Client: The target is a C40 family peptidase from the Bacillus cereus group.

Target sequence: FYAYNEPSFSSAKANAGALYSPQNFRIIDGTTNGWLKIKTWEGDKWINLNQTDSGNSGVVDLALKQLGKPYVFGNSGPNSFDCSGFIYYVFKNNGYNIGRTSVAGYWGMVTKISDPQPGDLVFLQNTYKQGPSHLGIYLGNGEYIHAADETTGVIKSKINSSYTQKHFLGYARFSK

Starting minibinder: QSRREIDEAFKLVLEGPNLEDVEEITPEKFKEAYEEVKKKLPNISKEYLRKQAERIAKNFGFKDVLN

A model of the two together, with the target as the first chain:
């Protein structure tokens, strides 16, 4: 299981991002949203009893392997991507039954959420056009990965950056 | 007339005006987009626009879609 520095999936993961093995721990606090505060050898950390299992690790793992690849409009991998093509490539190869569509197309089919987990989606709006216009994959720790543009290609960006906040639309999740 | 200008026109047309449209981008939808982009960019030479449309179609994995 993963533990976190704060009671949120967007906070930094404890143990340098590594999984904890099954073990006994002392519960010292909790929240109404299923978060438990536990005492660890690295100090107090948070776990969520409803966190997604290692199934989402395939999405994040495959997404991270694409870092540095170029942005090419229309491409869906393996060598290059546009923003929606990157999503298609990663999720299709992780067993999601999705078609290749636009950012607005994906926005219309996803479940909107407020507390994302690694492997969930980040949508941006009002970039090159009004409305849903860009997206990426949430990595945890306030970061997301996306095929940004022709200059940068596939990069990580911060949720709290001024650009992302200016254009932020919401978090979402594909239904399986 | 730039490659970027043509790419942006295709992006706008393929996104469509309907935000609830979740349809897959098909070769047929791409052909329709090409006709709309020709209308939006009348000052770009038809030969250059077709060449760029064929490049973009290939990027989507569509063969011979503009024939």

Consultant: All structures and effects on binding discussed here are inferred by computation, not observed.

Client: What happens when the binder takes R4S, D21H and V22M?

Consultant: Together they are expected to help, so this mutant becomes the parent. In the binder's loop, Val22 rests against target Gly108 and Met109, whereas Met22 makes a backbone hydrogen bond to target Thr101. Binder Phe60 also reaches target Arg100. Positions 4 and 21 have little contact either way, and no single mutation can be credited.

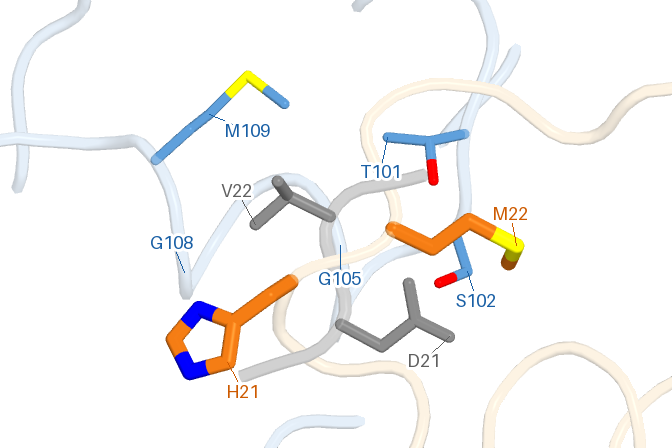
Binder V22M and D21H near target Thr101, Gly108 and Met109, with old side chains gray, new ones orange and target residues blue. Dashes in these pictures mark polar contacts in a single prediction; some don't hold up in repeat predictions, and the text doesn't count them.

Client: What about K11F with N59S?

Consultant: The calculation strongly disfavors them and finds no reliable binding arrangement. Lys11, in the binder's first helix, lies against target Phe73 and Tyr128 and forms a salt bridge with target Glu150. Asn59, in its third helix, hydrogen-bonds to the target's Phe73 backbone. Phenylalanine lacks the charge, and serine may lack the reach.

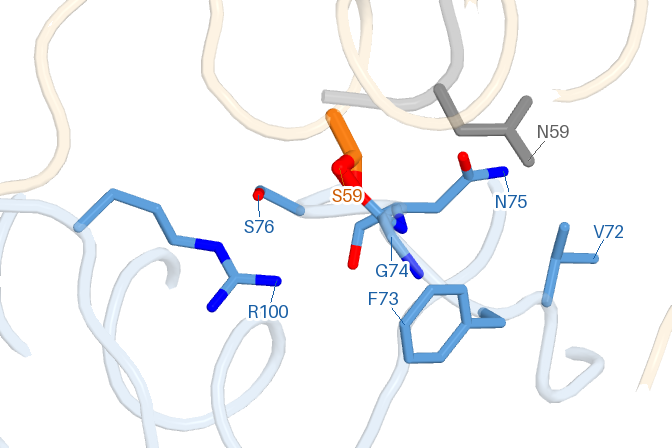
Binder N59S beside target Phe73, Gly74 and Asn75.

Client: And E20S with E24D, in the loop?

Consultant: These are expected to hurt. Binder Glu20 touches target Ala104, a contact the shorter serine gives up, while Asp24 stays against target Gly99 as Glu24 does. The lost contact may matter, but the effects are not separated.

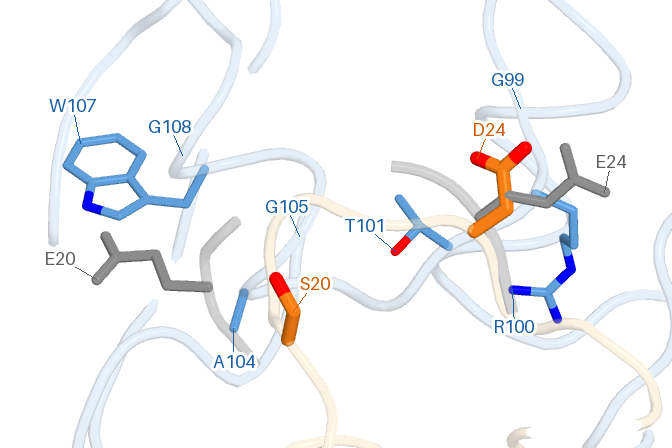
Binder E24D and E20S near target Gly99 and Ala104.

Client: How do E15D and M22F fare?

Consultant: The calculation favors them, and both carry forward. Glu15, in the binder's first helix, sits against target Ser102, Val103 and Lys129. Asp15 hydrogen-bonds to target Ser102, Tyr128 and the Ala104 backbone, and forms a salt bridge with Lys129. A shorter acid seems to fit these polar groups well. Binder Phe22 also trades the backbone bond to target Thr101 for contact with target Met109, so the gain belongs to the pair.

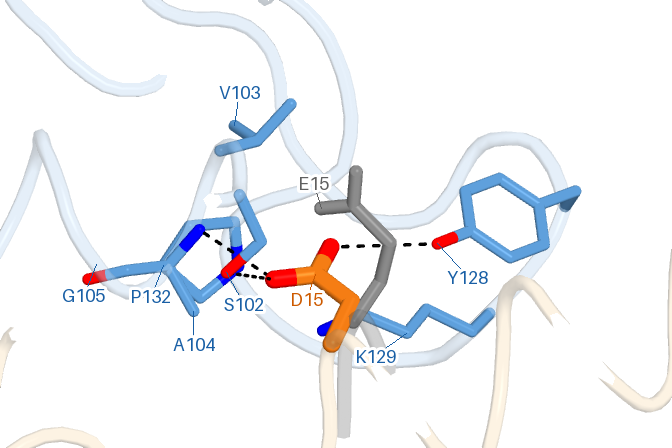
Binder E15D among target Ser102, Ala104, Tyr128 and Lys129.

Client: Suppose the loop gets F22P and E23D.

Consultant: That is expected to hurt. Binder Pro22 meets target Gly105 in place of Met109, and Asp23 only grazes the target, losing the backbone hydrogen bond from Glu23 to target Thr101. Proline restricts backbone shape, which could shift its neighbor.

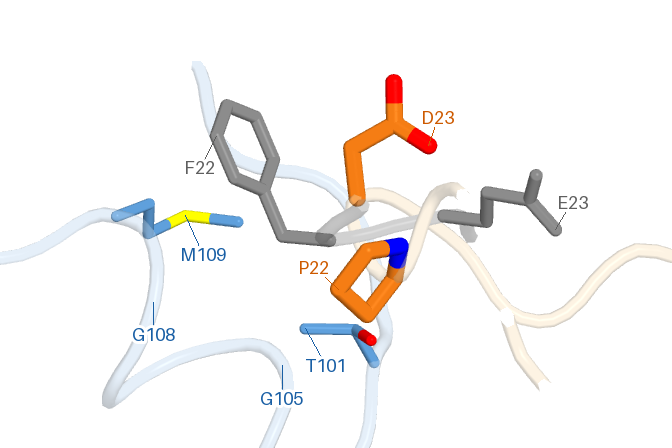
Binder F22P and E23D near target Thr101, Gly105 and Met109.

Client: What do L14F and D15F do?

Consultant: They are expected to hurt badly, leaving the binder without a dependable placement. Its Leu14 only skims target Phe73 and Ser102, but Asp15 is closely bonded to the target. A phenyl ring can replace neither those side-chain hydrogen bonds nor the salt bridge with target Lys129, which is a plausible cause.

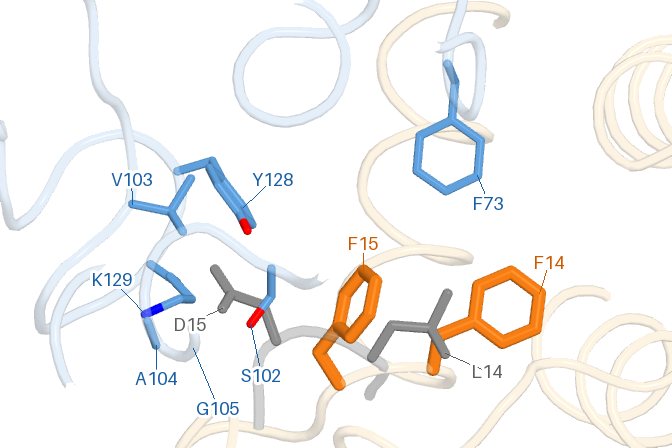
Binder D15F and L14F near target Phe73, Ser102 and Lys129.

Client: How about G16M, E23Y and I56G?

Consultant: This mutant is heavily disfavored, with no convincing complex. Binder Gly16 has no lasting target contact, Glu23 bonds through its backbone to target Thr101, and Ile56, in the third helix, leans on target Phe73. Glycine at 56 removes that hydrophobic side chain and may loosen the helix, while replacing Gly16 could strain the loop.

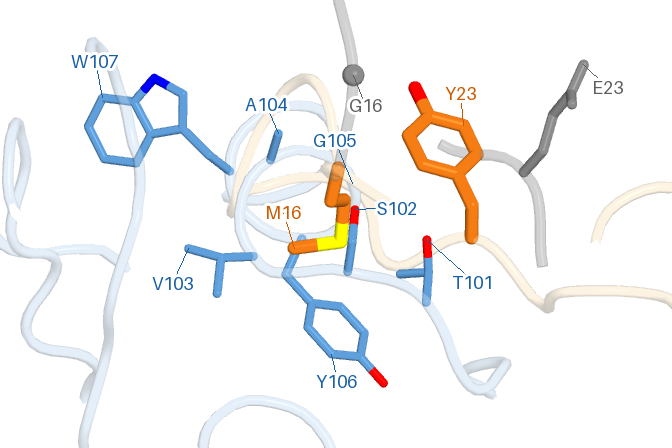
Binder G16M and E23Y, overlaid on the parent's pose, near target Thr101, Ser102 and Ala104.

Client: What follows from K11N, D15N and E24S?

Consultant: The calculation strongly disfavors the set and cannot settle on a bound position. Binder Asn15 keeps the size of aspartate but lacks its charge for target Lys129. Asn11 offers less chain than lysine to lay against target Phe73 and Tyr128. Either could matter more than losing binder Glu24, which has only slight contact.

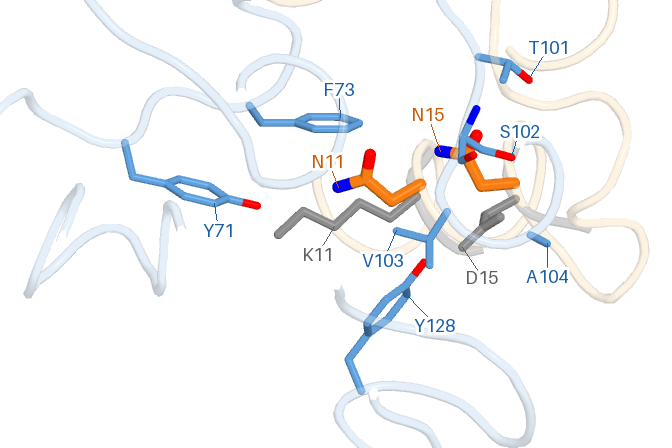
Binder D15N and K11N, overlaid on the parent's pose, near target Phe73, Ser102 and Tyr128.

Client: And E24R together with I56F?

Consultant: They are expected to hurt greatly, and no trustworthy pose emerges. Binder Glu24 brushes target Gly99, Arg100 and Thr101, so arginine would put like charges close together. A ring replacing binder Ile56 might crowd target Phe73. Both explanations are tentative.

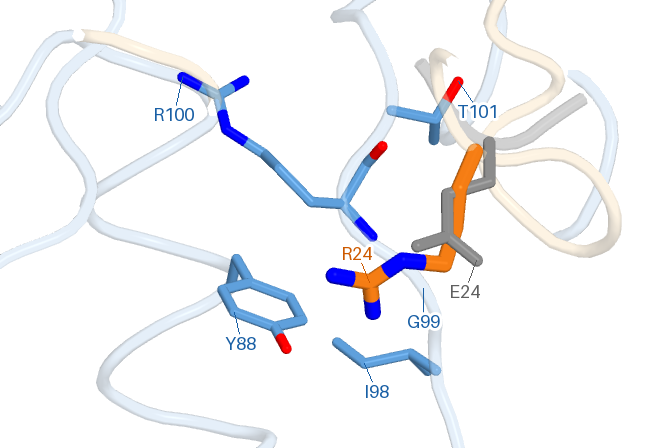
Binder E24R, overlaid on the parent's pose, near target Gly99, Arg100 and Thr101.

Client: What of L14I, I25Q and F60Y?

Consultant: The combination is sharply disfavored, and its docking is uncertain. In the parent, Leu14 hardly meets the target, and Phe60 rests on target Phe73 and Gly74. Loop residue Ile25 lies against target Thr101 and pairs backbone to backbone with target Arg100. A polar glutamine might unsettle that pairing, though this mutant cannot show which mutation is responsible.

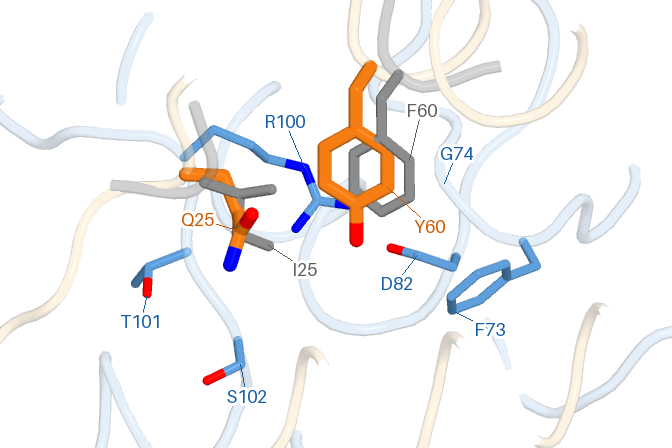
Binder F60Y and I25Q near target Phe73, Arg100 and Thr101.

Client: How do F10Y and K11R compare with the parent?

Consultant: They are expected to hurt. Binder Tyr10 keeps the first helix's contact with target Phe73. Arg11 stays against target Phe73 and Tyr128 and forms a salt bridge with target Glu150, which Lys11 lacks in this parent. The contacts do not explain the decline, and an added salt bridge is no guarantee of improvement.

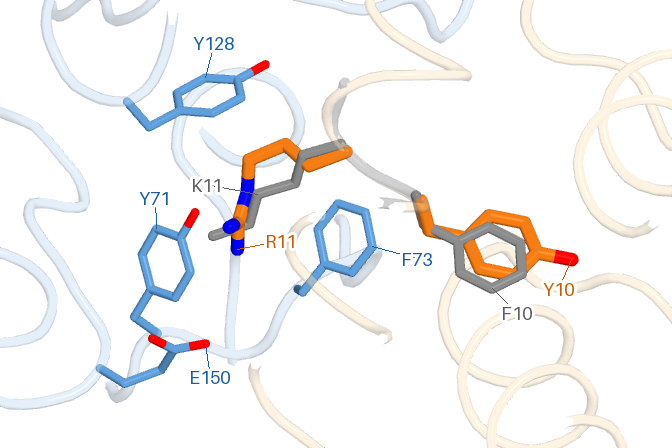
Binder K11R and F10Y near target Phe73, Tyr128 and Glu150.

Client: What if the mutations are K11E, F22Y and E24D?

Consultant: The calculation disfavors them by a wide margin, giving no credible bound structure. Binder Glu11 would replace the lysine lying along target Phe73 and Tyr128 with an acid, possibly repelling target Glu150. Binder Tyr22 adds a hydroxyl to the ring that meets target Met109, and Asp24 shortens a marginal residue. Their separate effects are unknown.

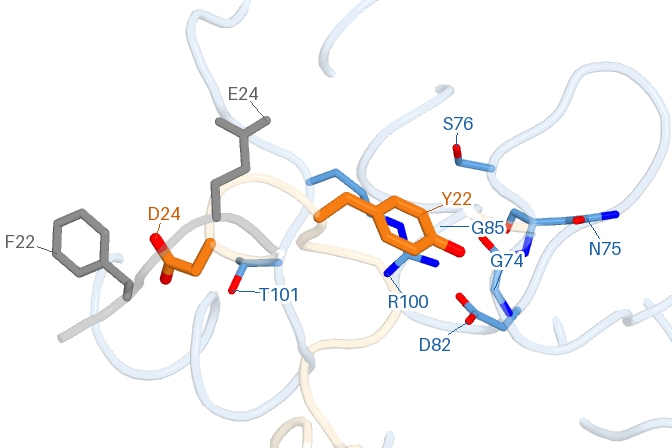
Binder F22Y and E24D, overlaid on the parent's pose, near target Asn75, Arg100 and Thr101.

Client: And K11R paired with D15H?

Consultant: This pair is expected to hurt severely, with the binder's placement unresolved. Arg11 still allows a modelled complex when paired with Tyr10, so suspicion falls on binder His15. Histidine is bulkier than aspartate and offers no negative charge to target Lys129.

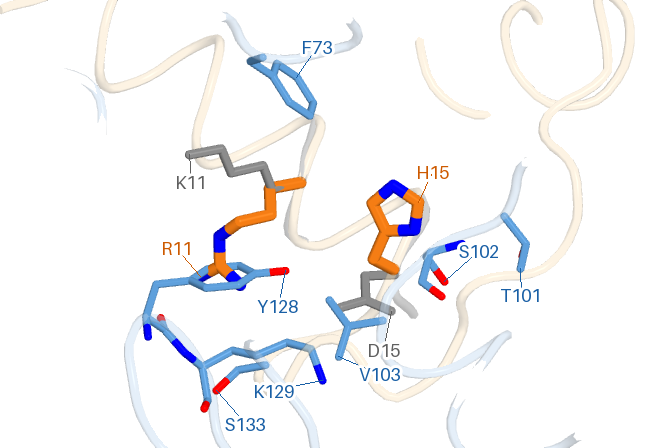
Binder D15H and K11R, overlaid on the parent's pose, near target Ser102, Tyr128 and Lys129.

Client: What comes of F22I and E23K?

Consultant: They are favored by the calculation and enter the parent. The loop residues swap roles: Ile22 takes over the backbone bond to target Thr101, while Lys23 takes over contact with target Met109 and hydrogen-bonds to the target's Gly108 backbone. Lysine's long chain and amine seem suited to that surface. Binder Leu14 gains a backbone bond to target Ser102, and binder Glu20 reaches target Ala104. Binder Asp15 meets target Val103 but loses its salt bridge, so that bridge appears dispensable here.

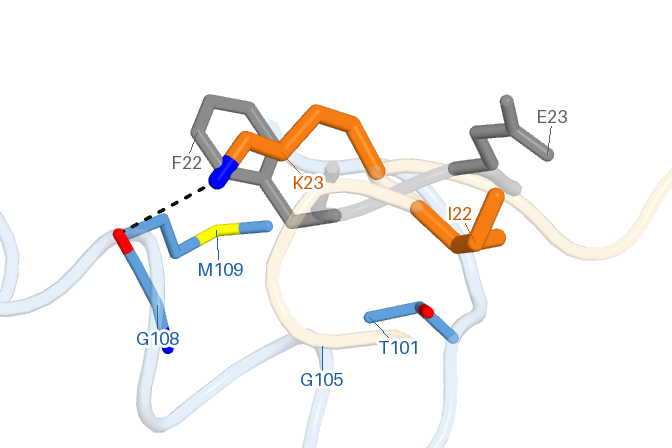
Binder F22I and E23K near target Thr101, Gly108 and Met109.

Client: How about I56T and F60W in the third helix?

Consultant: The calculation strongly disfavors both together. Binder Thr56 still touches target Phe73, but is smaller and more polar than isoleucine. Binder Trp60 keeps target Gly74 and Arg100 while losing Phe73. Poorer cover of that ring may contribute, though the contacts do not readily explain so large a decline.

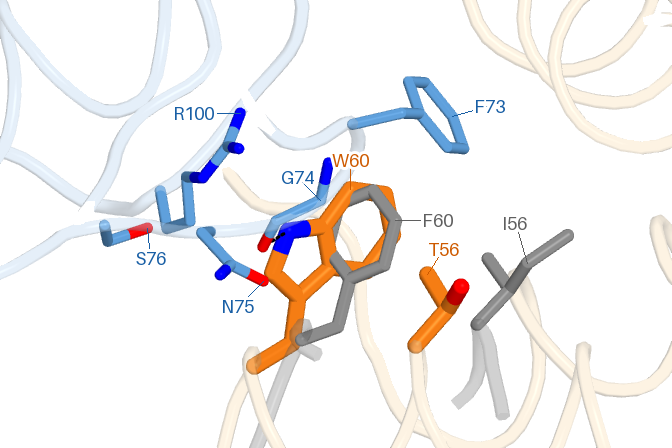
Binder F60W and I56T near target Phe73, Gly74 and Arg100.

Client: What do K11Y and N59S give?

Consultant: They are expected to hurt considerably, yielding no reliable complex. A rigid ring replaces the flexible binder lysine against target Phe73 and Tyr128, and serine replaces the asparagine that bonds to the target's Phe73 backbone and touches its Gly74 and Asn75. As with K11F, the accompanying N59S prevents blaming the ring alone.

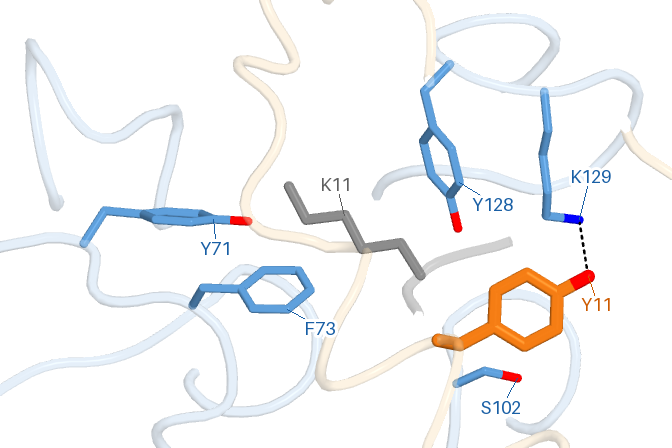
Binder K11Y near target Tyr71, Phe73 and Tyr128.

Client: And L19E, E20G and F60Y?

Consultant: These are expected to help, and the parent takes them all. Binder Glu19 is peripheral, like Leu19, and Gly20 retains only faint contact where Glu20 lies against target Ala104, Trp107 and Gly108. Binder Tyr60 leaves target Phe73 but keeps Gly74 and Arg100, so neither tyrosine here nor that lost contact rules out improvement.

Elsewhere, binder Asn18 gains a hydrogen bond to target Lys129. Binder Asp15 regains its salt bridge and takes over the backbone bond to target Ser102 from Leu14, while losing target Val103 packing and its bond to target Tyr128. Glycine may let the loop resettle, but no mutation is isolated.

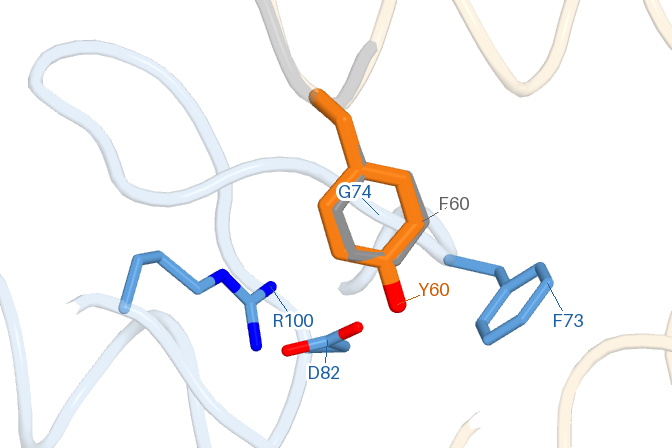
Binder F60Y near target Phe73, Gly74 and Arg100.

Client: What about K11W with P17Y?

Consultant: They are heavily disfavored, and the binder finds no well-defined position. Its Lys11 lies against target Phe73 and Tyr128, with a backbone bond to the latter, and tryptophan may be too bulky there. Binder Pro17 scarcely reaches target Ala104, but replacing it could alter the loop's shape.

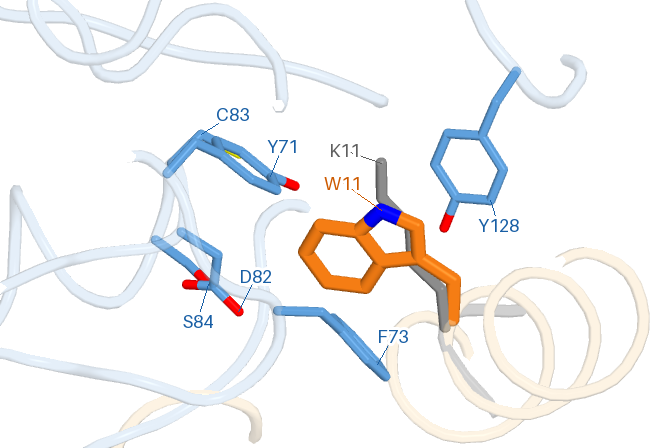
Binder K11W, overlaid on the parent's pose, near target Tyr71, Phe73 and Tyr128.

Client: Which design comes out best overall?

Consultant: The one carrying R4S, E15D, L19E, E20G, D21H, V22I, E23K and F60Y. The calculation favors it greatly over the start and predicts its interface with confidence.

Final sequence: QSRSEIDEAFKLVLDGPNEGHIKEITPEKFKEAYEEVKKKLPNISKEYLRKQAERIAKNYGFKDVLN

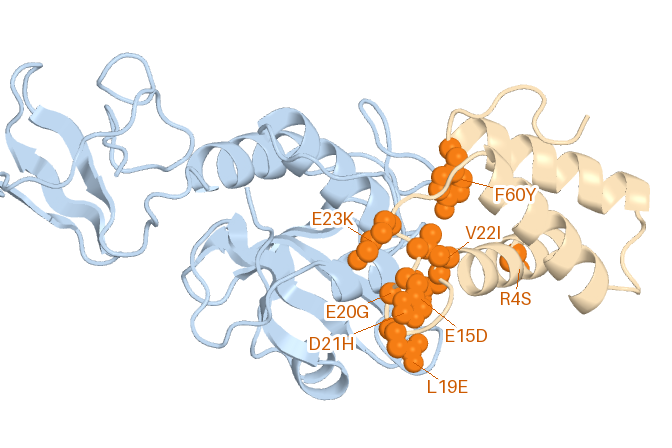
The whole final complex, with the target pale blue, the binder pale orange and side chains that differ from the start as orange spheres.

Client: What does this target want from a binder?

Consultant: The predictions favor hydrophobic cover for target Phe73 from binder Phe10, Ile56 and the chain of Lys11. Binder Lys11 and Leu12 also meet target Tyr128. Alongside, they favor binder Asn59 bonding to the target's Phe73 backbone, and phenylalanine or tyrosine at binder position 60 against target Gly74 and Arg100.

At binder position 15 they favor a short acid among target Ser102, Ala104 and Lys129, with binder Asn18 also bonding to Lys129. The preferred loop uses the backbones of Ile22 and Ile25 to hold target Thr101 and Arg100, and lays Lys23 against target Met109. Backbone placement seems important here, since several side chains at position 22 appear in favored mutants.

The predictions argue against replacing binder Lys11 or Ile56, putting neutral or bulky residues at 15, proline at 22, glutamine at 25 or serine at 59, and changing Glu24. Each warning comes from combined mutations, so it marks a risk without establishing an individual cause.